Side-chain swaps in a nanobody against GVINP1

The target is human interferon-induced very large GTPase 1 (GVINP1).

Target sequence: DKRLFVLSILGLQSSGKSTVLNALFGLQFTVSAGKCTQGAYMQLLKVEETFTEELGFDFVLAVDTEGLRAPEHSNKSKDRDNELVTFVIGLANLTLINIFGENPSEMQDILQIVVQAFLRMKQVKIFPSCLFVHQNVGEATATDQTMDGRRRLEQKLDEMAAIAAEQEQCLDVTCFSDVIRFDVNTHVYYFAHLWDGNPPMAPPNPRYSHNVQQLKSRILMTATQESRGNIMKISDVKSRVQ

Starting nanobody, numbered sequentially along the chain: QVQLQESGGGLVQPGSSLRLSCAASGFTFDYYGMHWVRQAPGKGPEWVSSISKSGGYTKYATSVKGRFSISRDNPSKTLYLQMNSLRPEDSAVYYCAAGFLYDSSGSPDYRGQGTQVTVSS

Predicted complex (target, then binder):
Amino acid sequence: DKRLFVLSILGLQSSGKSTVLNALFGLQFTVSAGKCTQGAYMQLLKVEETFTEELGFDFVLAVDTEGLRAPEHSNKSKDRDNELVTFVIGLANLTLINIFGENPSEMQDILQIVVQAFLRMKQVKIFPSCLFVHQNVGEATATDQTMDGRRRLEQKLDEMAAIAAEQEQCLDVTCFSDVIRFDVNTHVYYFAHLWDGNPPMAPPNPRYSHNVQQLKSRILMTATQESRGNIMKISDVKSRVQ
Amino acid sequence: QVQLQESGGGLVQPGSSLRLSCAASGFTFDYYGMHWVRQAPGKGPEWVSSISKSGGYTKYATSVKGRFSISRDNPSKTLYLQMNSLRPEDSAVYYCAAGFLYDSSGSPDYRGQGTQVTVSS
Repeated sequence: DKRLFVLSILGLQSSGKSTVLNALFGLQFTVSAGKCTQGAYMQLLKVEETFTEELGFDFVLAVDTEGLRAPEHSNKSKDRDNELVTFVIGLANLTLINIFGENPSEMQDILQIVVQAFLRMKQVKIFPSCLFVHQNVGEATATDQTMDGRRRLEQKLDEMAAIAAEQEQCLDVTCFSDVIRFDVNTHVYYFAHLWDGNPPMAPPNPRYSHNVQQLKSRILMTATQESRGNIMKISDVKSRVQ
Repeated sequence: QVQLQESGGGLVQPGSSLRLSCAASGFTFDYYGMHWVRQAPGKGPEWVSSISKSGGYTKYATSVKGRFSISRDNPSKTLYLQMNSLRPEDSAVYYCAAGFLYDSSGSPDYRGQGTQVTVSS
């Protein structure tokens, strides 16, 4: 039976999640991927046979979600978003949280849902990994305060963890690092120029390509670490999805 | 920045040997499987050989099996290709590449600029 590393991406509708997955893996999710009944799309990627024994997995399951906060479901979308986020985070070994920094209110809501989902995973002793991909950080070059931006994000996540811990009655959680393994300096990636221009444009931009390469390296490192004890078989994943 | 710099190419006679090197930097070399790919003028890329991240597993294209040997030195972040019994059809630009999803229709994660190997009398 084949071993499977599950990678997912979460983010707002029209935030460029599929473009990031395409840049990372050359994926096209509209044709070959099956739509899951929970609003997720999945595609299976084969690992080169030469590498499977040392990596500890044979396939990567790439999971893309339909956008959060779908326009026609404003009030009910929070319950649906919560269910989708919880499902995807619970399924994946590594989840990329795609943040498009143009609406602070929507960003806060999405982050709160994500933090609550991770806290719920902790309560059932499922420990998925997470990376934040922050795109179009509002002219990042004009705010050469990326360290300050990281500190503000960390503070916000800590506040959200405290709120979620109170709501879930988790006495042992006071900050986001209590919820999951997280270091704001190594778990946050910034893509300042991803959306400068035509969203469907090919990713030959050298600066964009460099950031994608750094993210690819981190994903591979995480997958290698996960293969030592958390990798599921394909049959197990089919059970959980059903 | 990620850099893969190939070297060791040249003009040689049929039956000769060459050793190609690829110096890597800007990424965690030990986490990546590595490949050699070649491209002759007017042809598409041809996979030549792959080696796992530890060096314990290797694979070769049938056209080079028995003549070429891939190896790596992780402390020095260097990939090698020993090419023996060279033939005119081995003439190509040889590229070093990194990635674990290479064998399908996907591109490698990283590729160098290549080194020219020309085998002719």

Every structure and outcome here comes from computation, not from measurement.

Step 1. Y32D/K53H changes the binder's CDR1 and CDR2 loops. The starting design has no reliable placement on the target, so neither old residue has contacts to assign. The predicted consequence is equally poor binding. The variant cannot be placed reliably either, and the starting design remains the baseline.

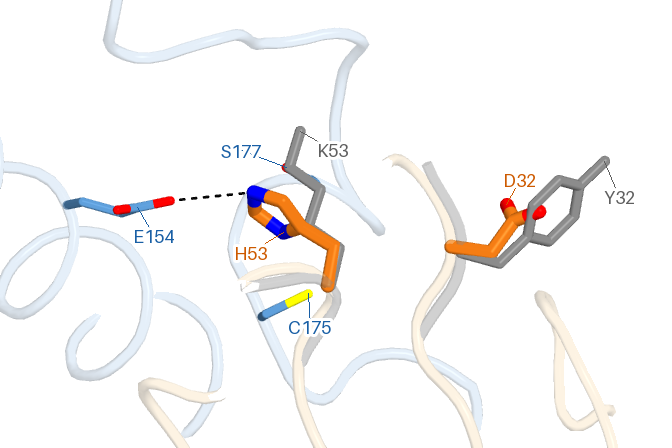
Y32D/K53H near target Glu154, Cys175 and Ser177, with the old binder overlaid on the new pose, old side chains gray, new ones orange and target residues blue. The close-ups each come from a single predicted structure, whose polar contacts are dashed; only those that persist from model to model count as bonds in the text.

Step 2. K59R/F100I changes CDR2 and CDR3, again at residues with no assignable partners. This variant is predicted to bind far more tightly and becomes the baseline. Binder Arg59 forms salt bridges with target Glu48 and Glu49 and hydrogen-bonds to Thr50. Binder Ile100 makes a backbone-to-backbone hydrogen bond with target Glu48 and nestles against Phe51, Leu55, Phe57 and Leu220. That hydrophobic patch may accept an aliphatic chain more readily than a ring, though neither swap is tested alone.

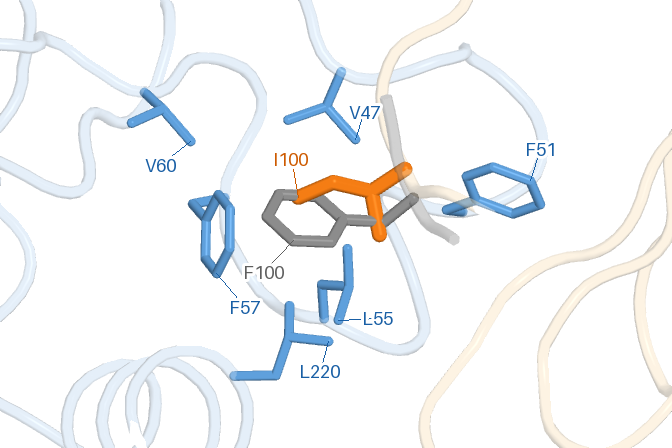
F100I with target Val47, Phe51, Leu55, Phe57, Val60 and Leu220.

Step 3. I51W replaces a CDR2 isoleucine that only grazes target Thr50 and Phe51. The swap severely compromises predicted affinity, and the baseline stands. The binder no longer has a credible docked position. One possibility is that the bulky indole distorts CDR2, displacing neighbours that do contact the target.

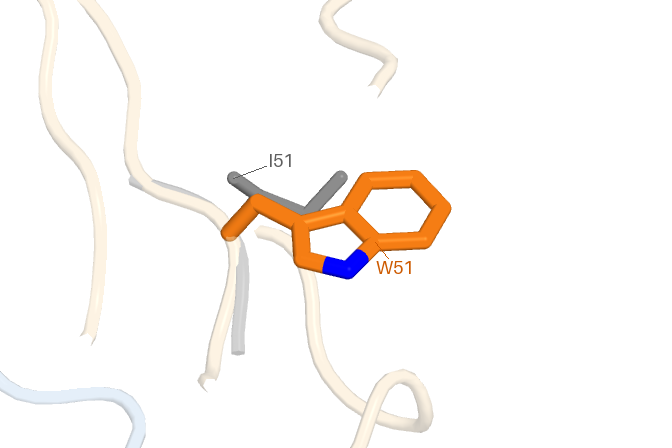
I51W, with the old binder overlaid on the new pose and no target residue close enough to draw.

Step 4. I100M/L101F alters adjacent CDR3 residues: Ile100 sits in the hydrophobic patch, and Leu101 rests on target Leu45. The modelled consequence is roughly preserved binding, so neither swap is kept. Met100 retains the backbone bond but loses target Phe51, while Phe101 spreads across target Phe25, Leu45, Lys46, Val47 and Val60. Elsewhere, binder Ser104 gains a backbone bond with target Phe29, and binder Arg59 loses its bridge to Glu49. Gains and losses may cancel.

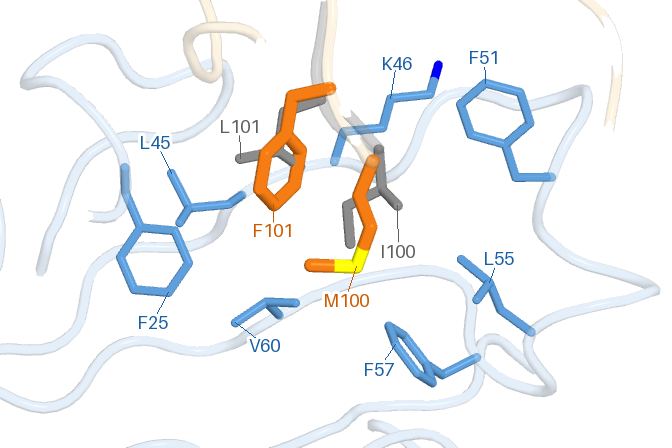
I100M/L101F with target Phe25, Leu45, Lys46, Phe51, Leu55, Phe57 and Val60.

Step 5. In T28E/S107H/Y110W, binder Thr28 starts out brushing target Ser217, Ser107 has no lasting partner, and Tyr110 skims target Gln213 and Lys216. The variant is expected to bind about as tightly as the baseline, which stays. Glu28 and Trp110 now lie more closely against those same helix residues, but binder Lys53 loses its backbone bond to target Glu54, and Ile100 loses target Phe57. Extra packing along this helix seems to bring no net benefit.

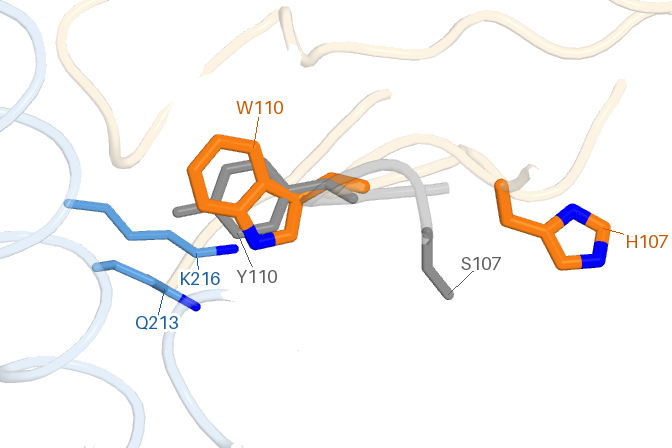
S107H/Y110W with target Gln213 and Lys216.

Step 6. L101F/Y110W enlarges the binder's leucine on target Leu45 and its tyrosine near target Gln213 and Lys216. The pair leaves computed affinity about level and is set aside. Phe101 again reaches more of the target, whereas Trp110 makes only glancing contact this time. Binder Arg59 loses its bonds to target Glu48 and Thr50, which may offset the added packing.

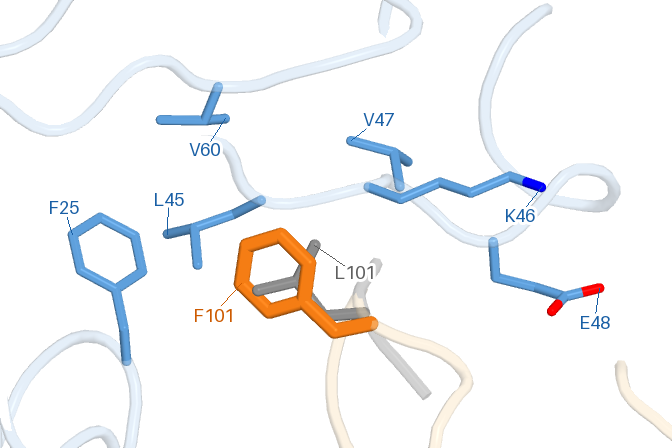
L101F with target Phe25, Leu45, Lys46, Val47, Glu48 and Val60.

Step 7. Y32W/K53R/L101F involves every CDR. Beforehand, Tyr32 leans on target Leu220, Lys53 on target Glu54, and Leu101 on target Leu45. The predicted consequence is slightly strengthened binding, making this the baseline. Trp32 adds contact with target Lys216, Arg53 hydrogen-bonds to target Thr224 and the Glu54 backbone, and Phe101 makes its broad contact. The larger side chains plausibly help through their reach, but none can be credited individually.

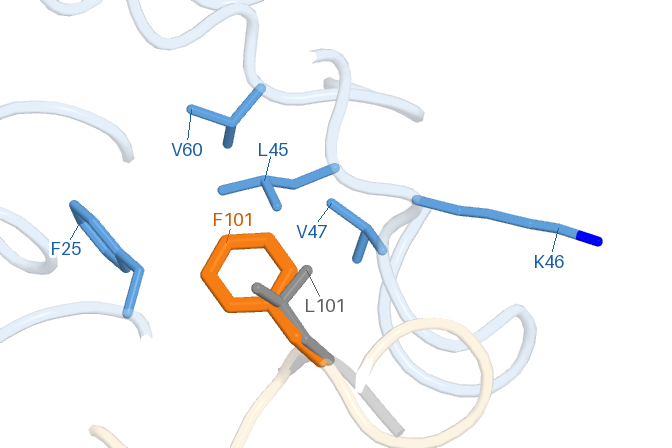
L101F with target Phe25, Leu45, Lys46, Val47 and Val60.

Step 8. S52H/G56R/Y102N replaces a serine hydrogen-bonded to target Glu54, a glycine just within reach of that glutamate, and a tyrosine grazing target Glu48. The variant is predicted to bind far less tightly than the baseline and is dropped. No dependable pose remains to explain why. Larger residues at binder positions 52 and 56 could crowd the CDR2 turn around Glu54, although Asn102 may also contribute.

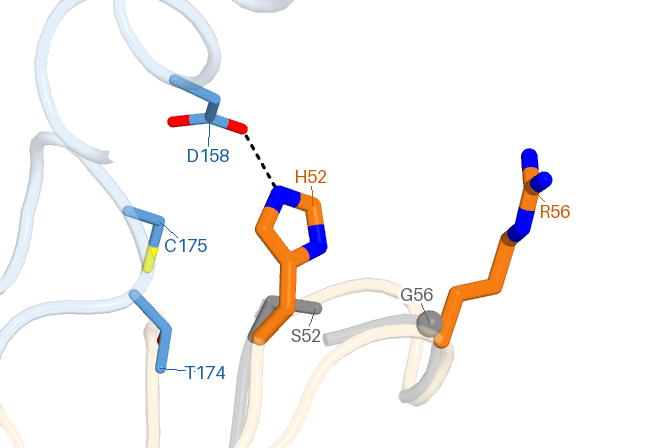
S52H/G56R near target Asp158, Thr174 and Cys175, with the old binder overlaid on the new pose.

Step 9. W32Y/R53K/F101L/Y102T/S107H reverses the swaps of step 7, which reach target Lys216, Thr224 and the surface around Phe25. It also replaces Tyr102, in faint contact with target Glu48, and the unengaged Ser107. The combination slightly boosts predicted affinity and becomes the baseline. Thr102 pairs its backbone with that of target Lys46 and lies against Lys46 and Glu48. Binder Ser105 also bonds to the Lys46 backbone, Ile100 regains target Phe57, and His107 merely brushes target Gly26. Threonine favors an extended backbone, which may help CDR3 align with the target's strand, but its effect is not separated from that of His107.

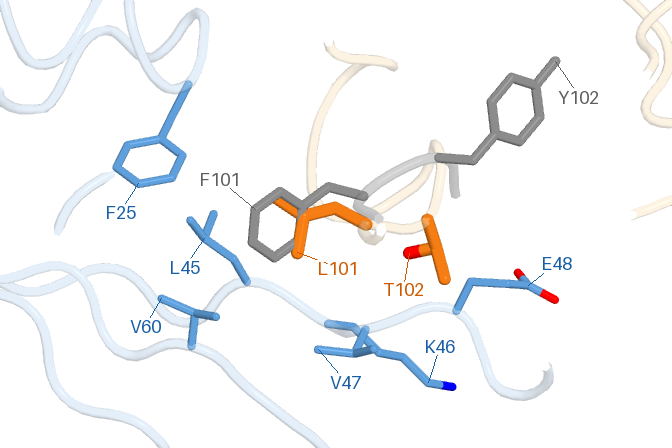
F101L/Y102T with target Phe25, Leu45, Lys46, Val47, Glu48 and Val60.

Step 10. P45L/R59S changes a framework proline with no stable target contact and the arginine that bonds to target Glu48 and Thr50. The computed consequence is essentially preserved binding, and the baseline is unchanged. The new leucine is also unengaged, while Ser59 keeps a hydrogen bond to Thr50 and sits against it. The salt bridge therefore looks dispensable here, hinting that Ile100 may matter more in step 2.

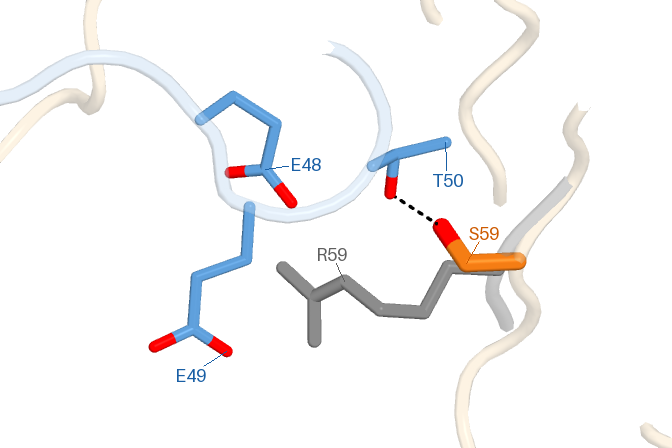
R59S with target Glu48, Glu49 and Thr50.

Step 11. T28E/D30S/L101F replaces Thr28, at the edge of target Ser217, Asp30, which has no regular partner, and Leu101, on target Leu45 and Val47. The variant is modelled to bind slightly less tightly than the baseline and is not kept. Glu28 makes only marginal contact, Ser30 stays unengaged, and Phe101 again covers more surface. These contacts do not explain the decline.

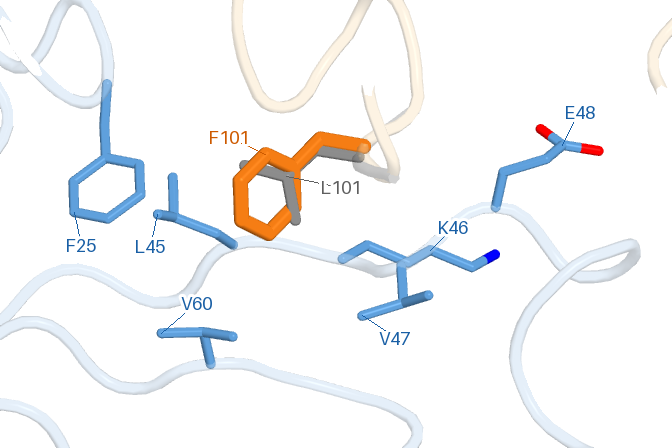
L101F among target Phe25, Leu45, Lys46, Val47, Glu48 and Val60.

Step 12. Q5V/S76K/A98R changes two framework residues and an alanine at the base of CDR3, none in sustained contact with the target. The swaps sharply compromise predicted affinity and are discarded. The binder cannot be docked with confidence. A long, charged arginine at position 98 might disturb the support for CDR3, but the framework swaps cannot be excluded.

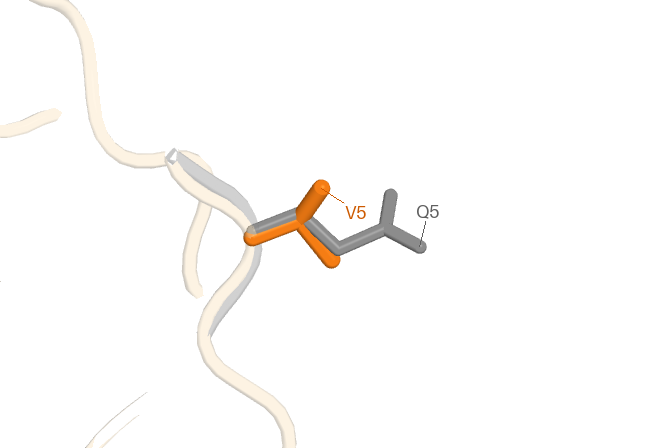
Q5V, with the old binder overlaid on the new pose and no target residue within drawing range.

Step 13. S54M replaces a CDR2 serine that hydrogen-bonds to target Glu54 through both its backbone and its hydroxyl. The predicted consequence is weakened binding, so serine stays. Met54 keeps the backbone bond but offers only packing in place of the hydroxyl bond. Binder Lys53 also stops packing against Glu54, and Tyr31 against target Ser217. This lone swap suggests that the carboxylate prefers a small hydrogen-bond donor to a greasy neighbour.

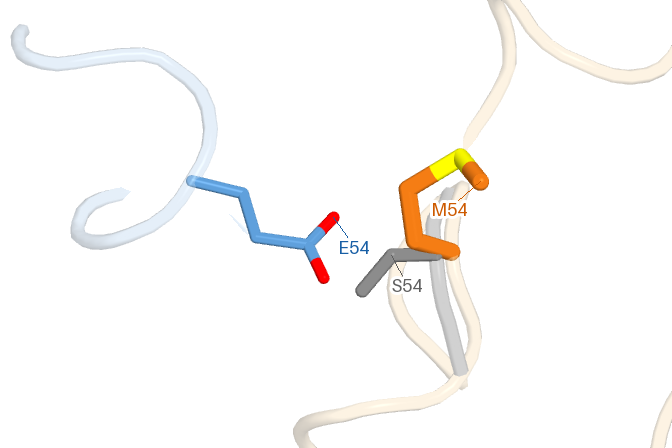
S54M with target Glu54.

Step 14. S104E puts a negative charge at a CDR3 position with no persistent target contact. The variant is expected to bind about as tightly as the baseline, which is retained. Glu104 finds no partner either, so the charge is probably tolerated because it faces solvent.

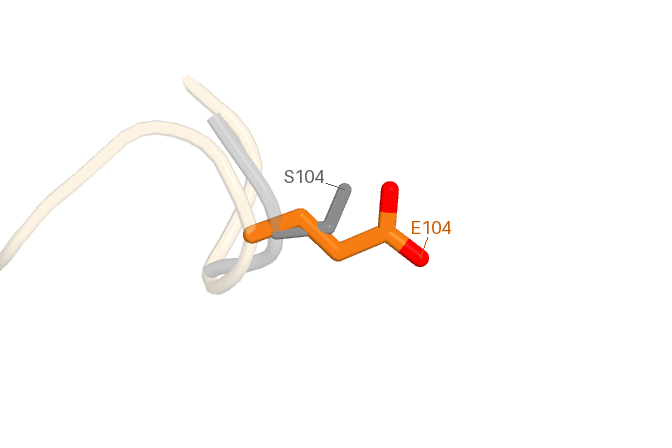
S104E, with no target residue near enough to draw.

The best design overall comes from step 9 and carries K59R/F100I/Y102T/S107H. It is predicted to bind far better than the start, with moderate confidence in its modelled interface.

Final sequence: QVQLQESGGGLVQPGSSLRLSCAASGFTFDYYGMHWVRQAPGKGPEWVSSISKSGGYTRYATSVKGRFSISRDNPSKTLYLQMNSLRPEDSAVYYCAAGILTDSSGHPDYRGQGTQVTVSS

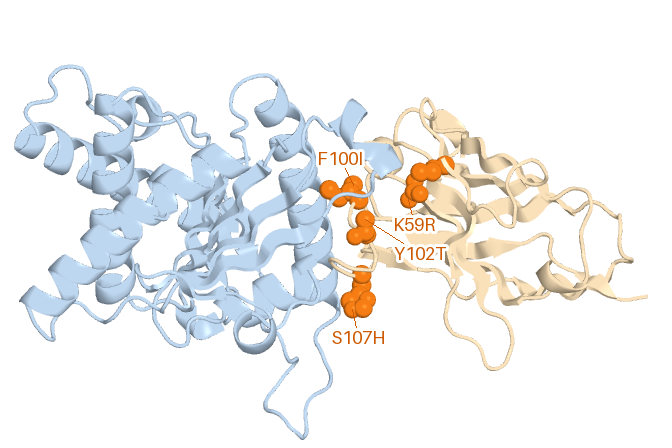
The whole final complex, with the target pale blue, the binder pale orange and side chains that differ from the start as orange spheres.

The predictions favor a CDR3 that runs along target residues 45 to 48 and pairs with their backbone. Binder position 100 suits an aliphatic side chain for the patch of target Phe51, Leu55, Phe57 and Leu220, with isoleucine retained and methionine apparently tolerated. Leucine suffices at 101, where phenylalanine touches more without a consistent benefit. Small hydroxyl-bearing residues at 102 and 105 accompany the bonds to target Lys46.

In CDR2, they favor serines at 52 and 54 to hydrogen-bond with target Glu54, with binder Lys53 and Tyr57 packed alongside. Position 59 appears to suit a polar partner for target Thr50, charged or not. In CDR1, Tyr31 and Tyr32 cover the target helix at Ser217, Leu220 and Met221, while His35 meets target Phe51.

The predictions argue against tryptophan at binder position 51, methionine at 54 and, less certainly, bulky residues at 52, 56 and 98. They favor keeping the residues that may support the binding loops, even where those residues hardly meet the target.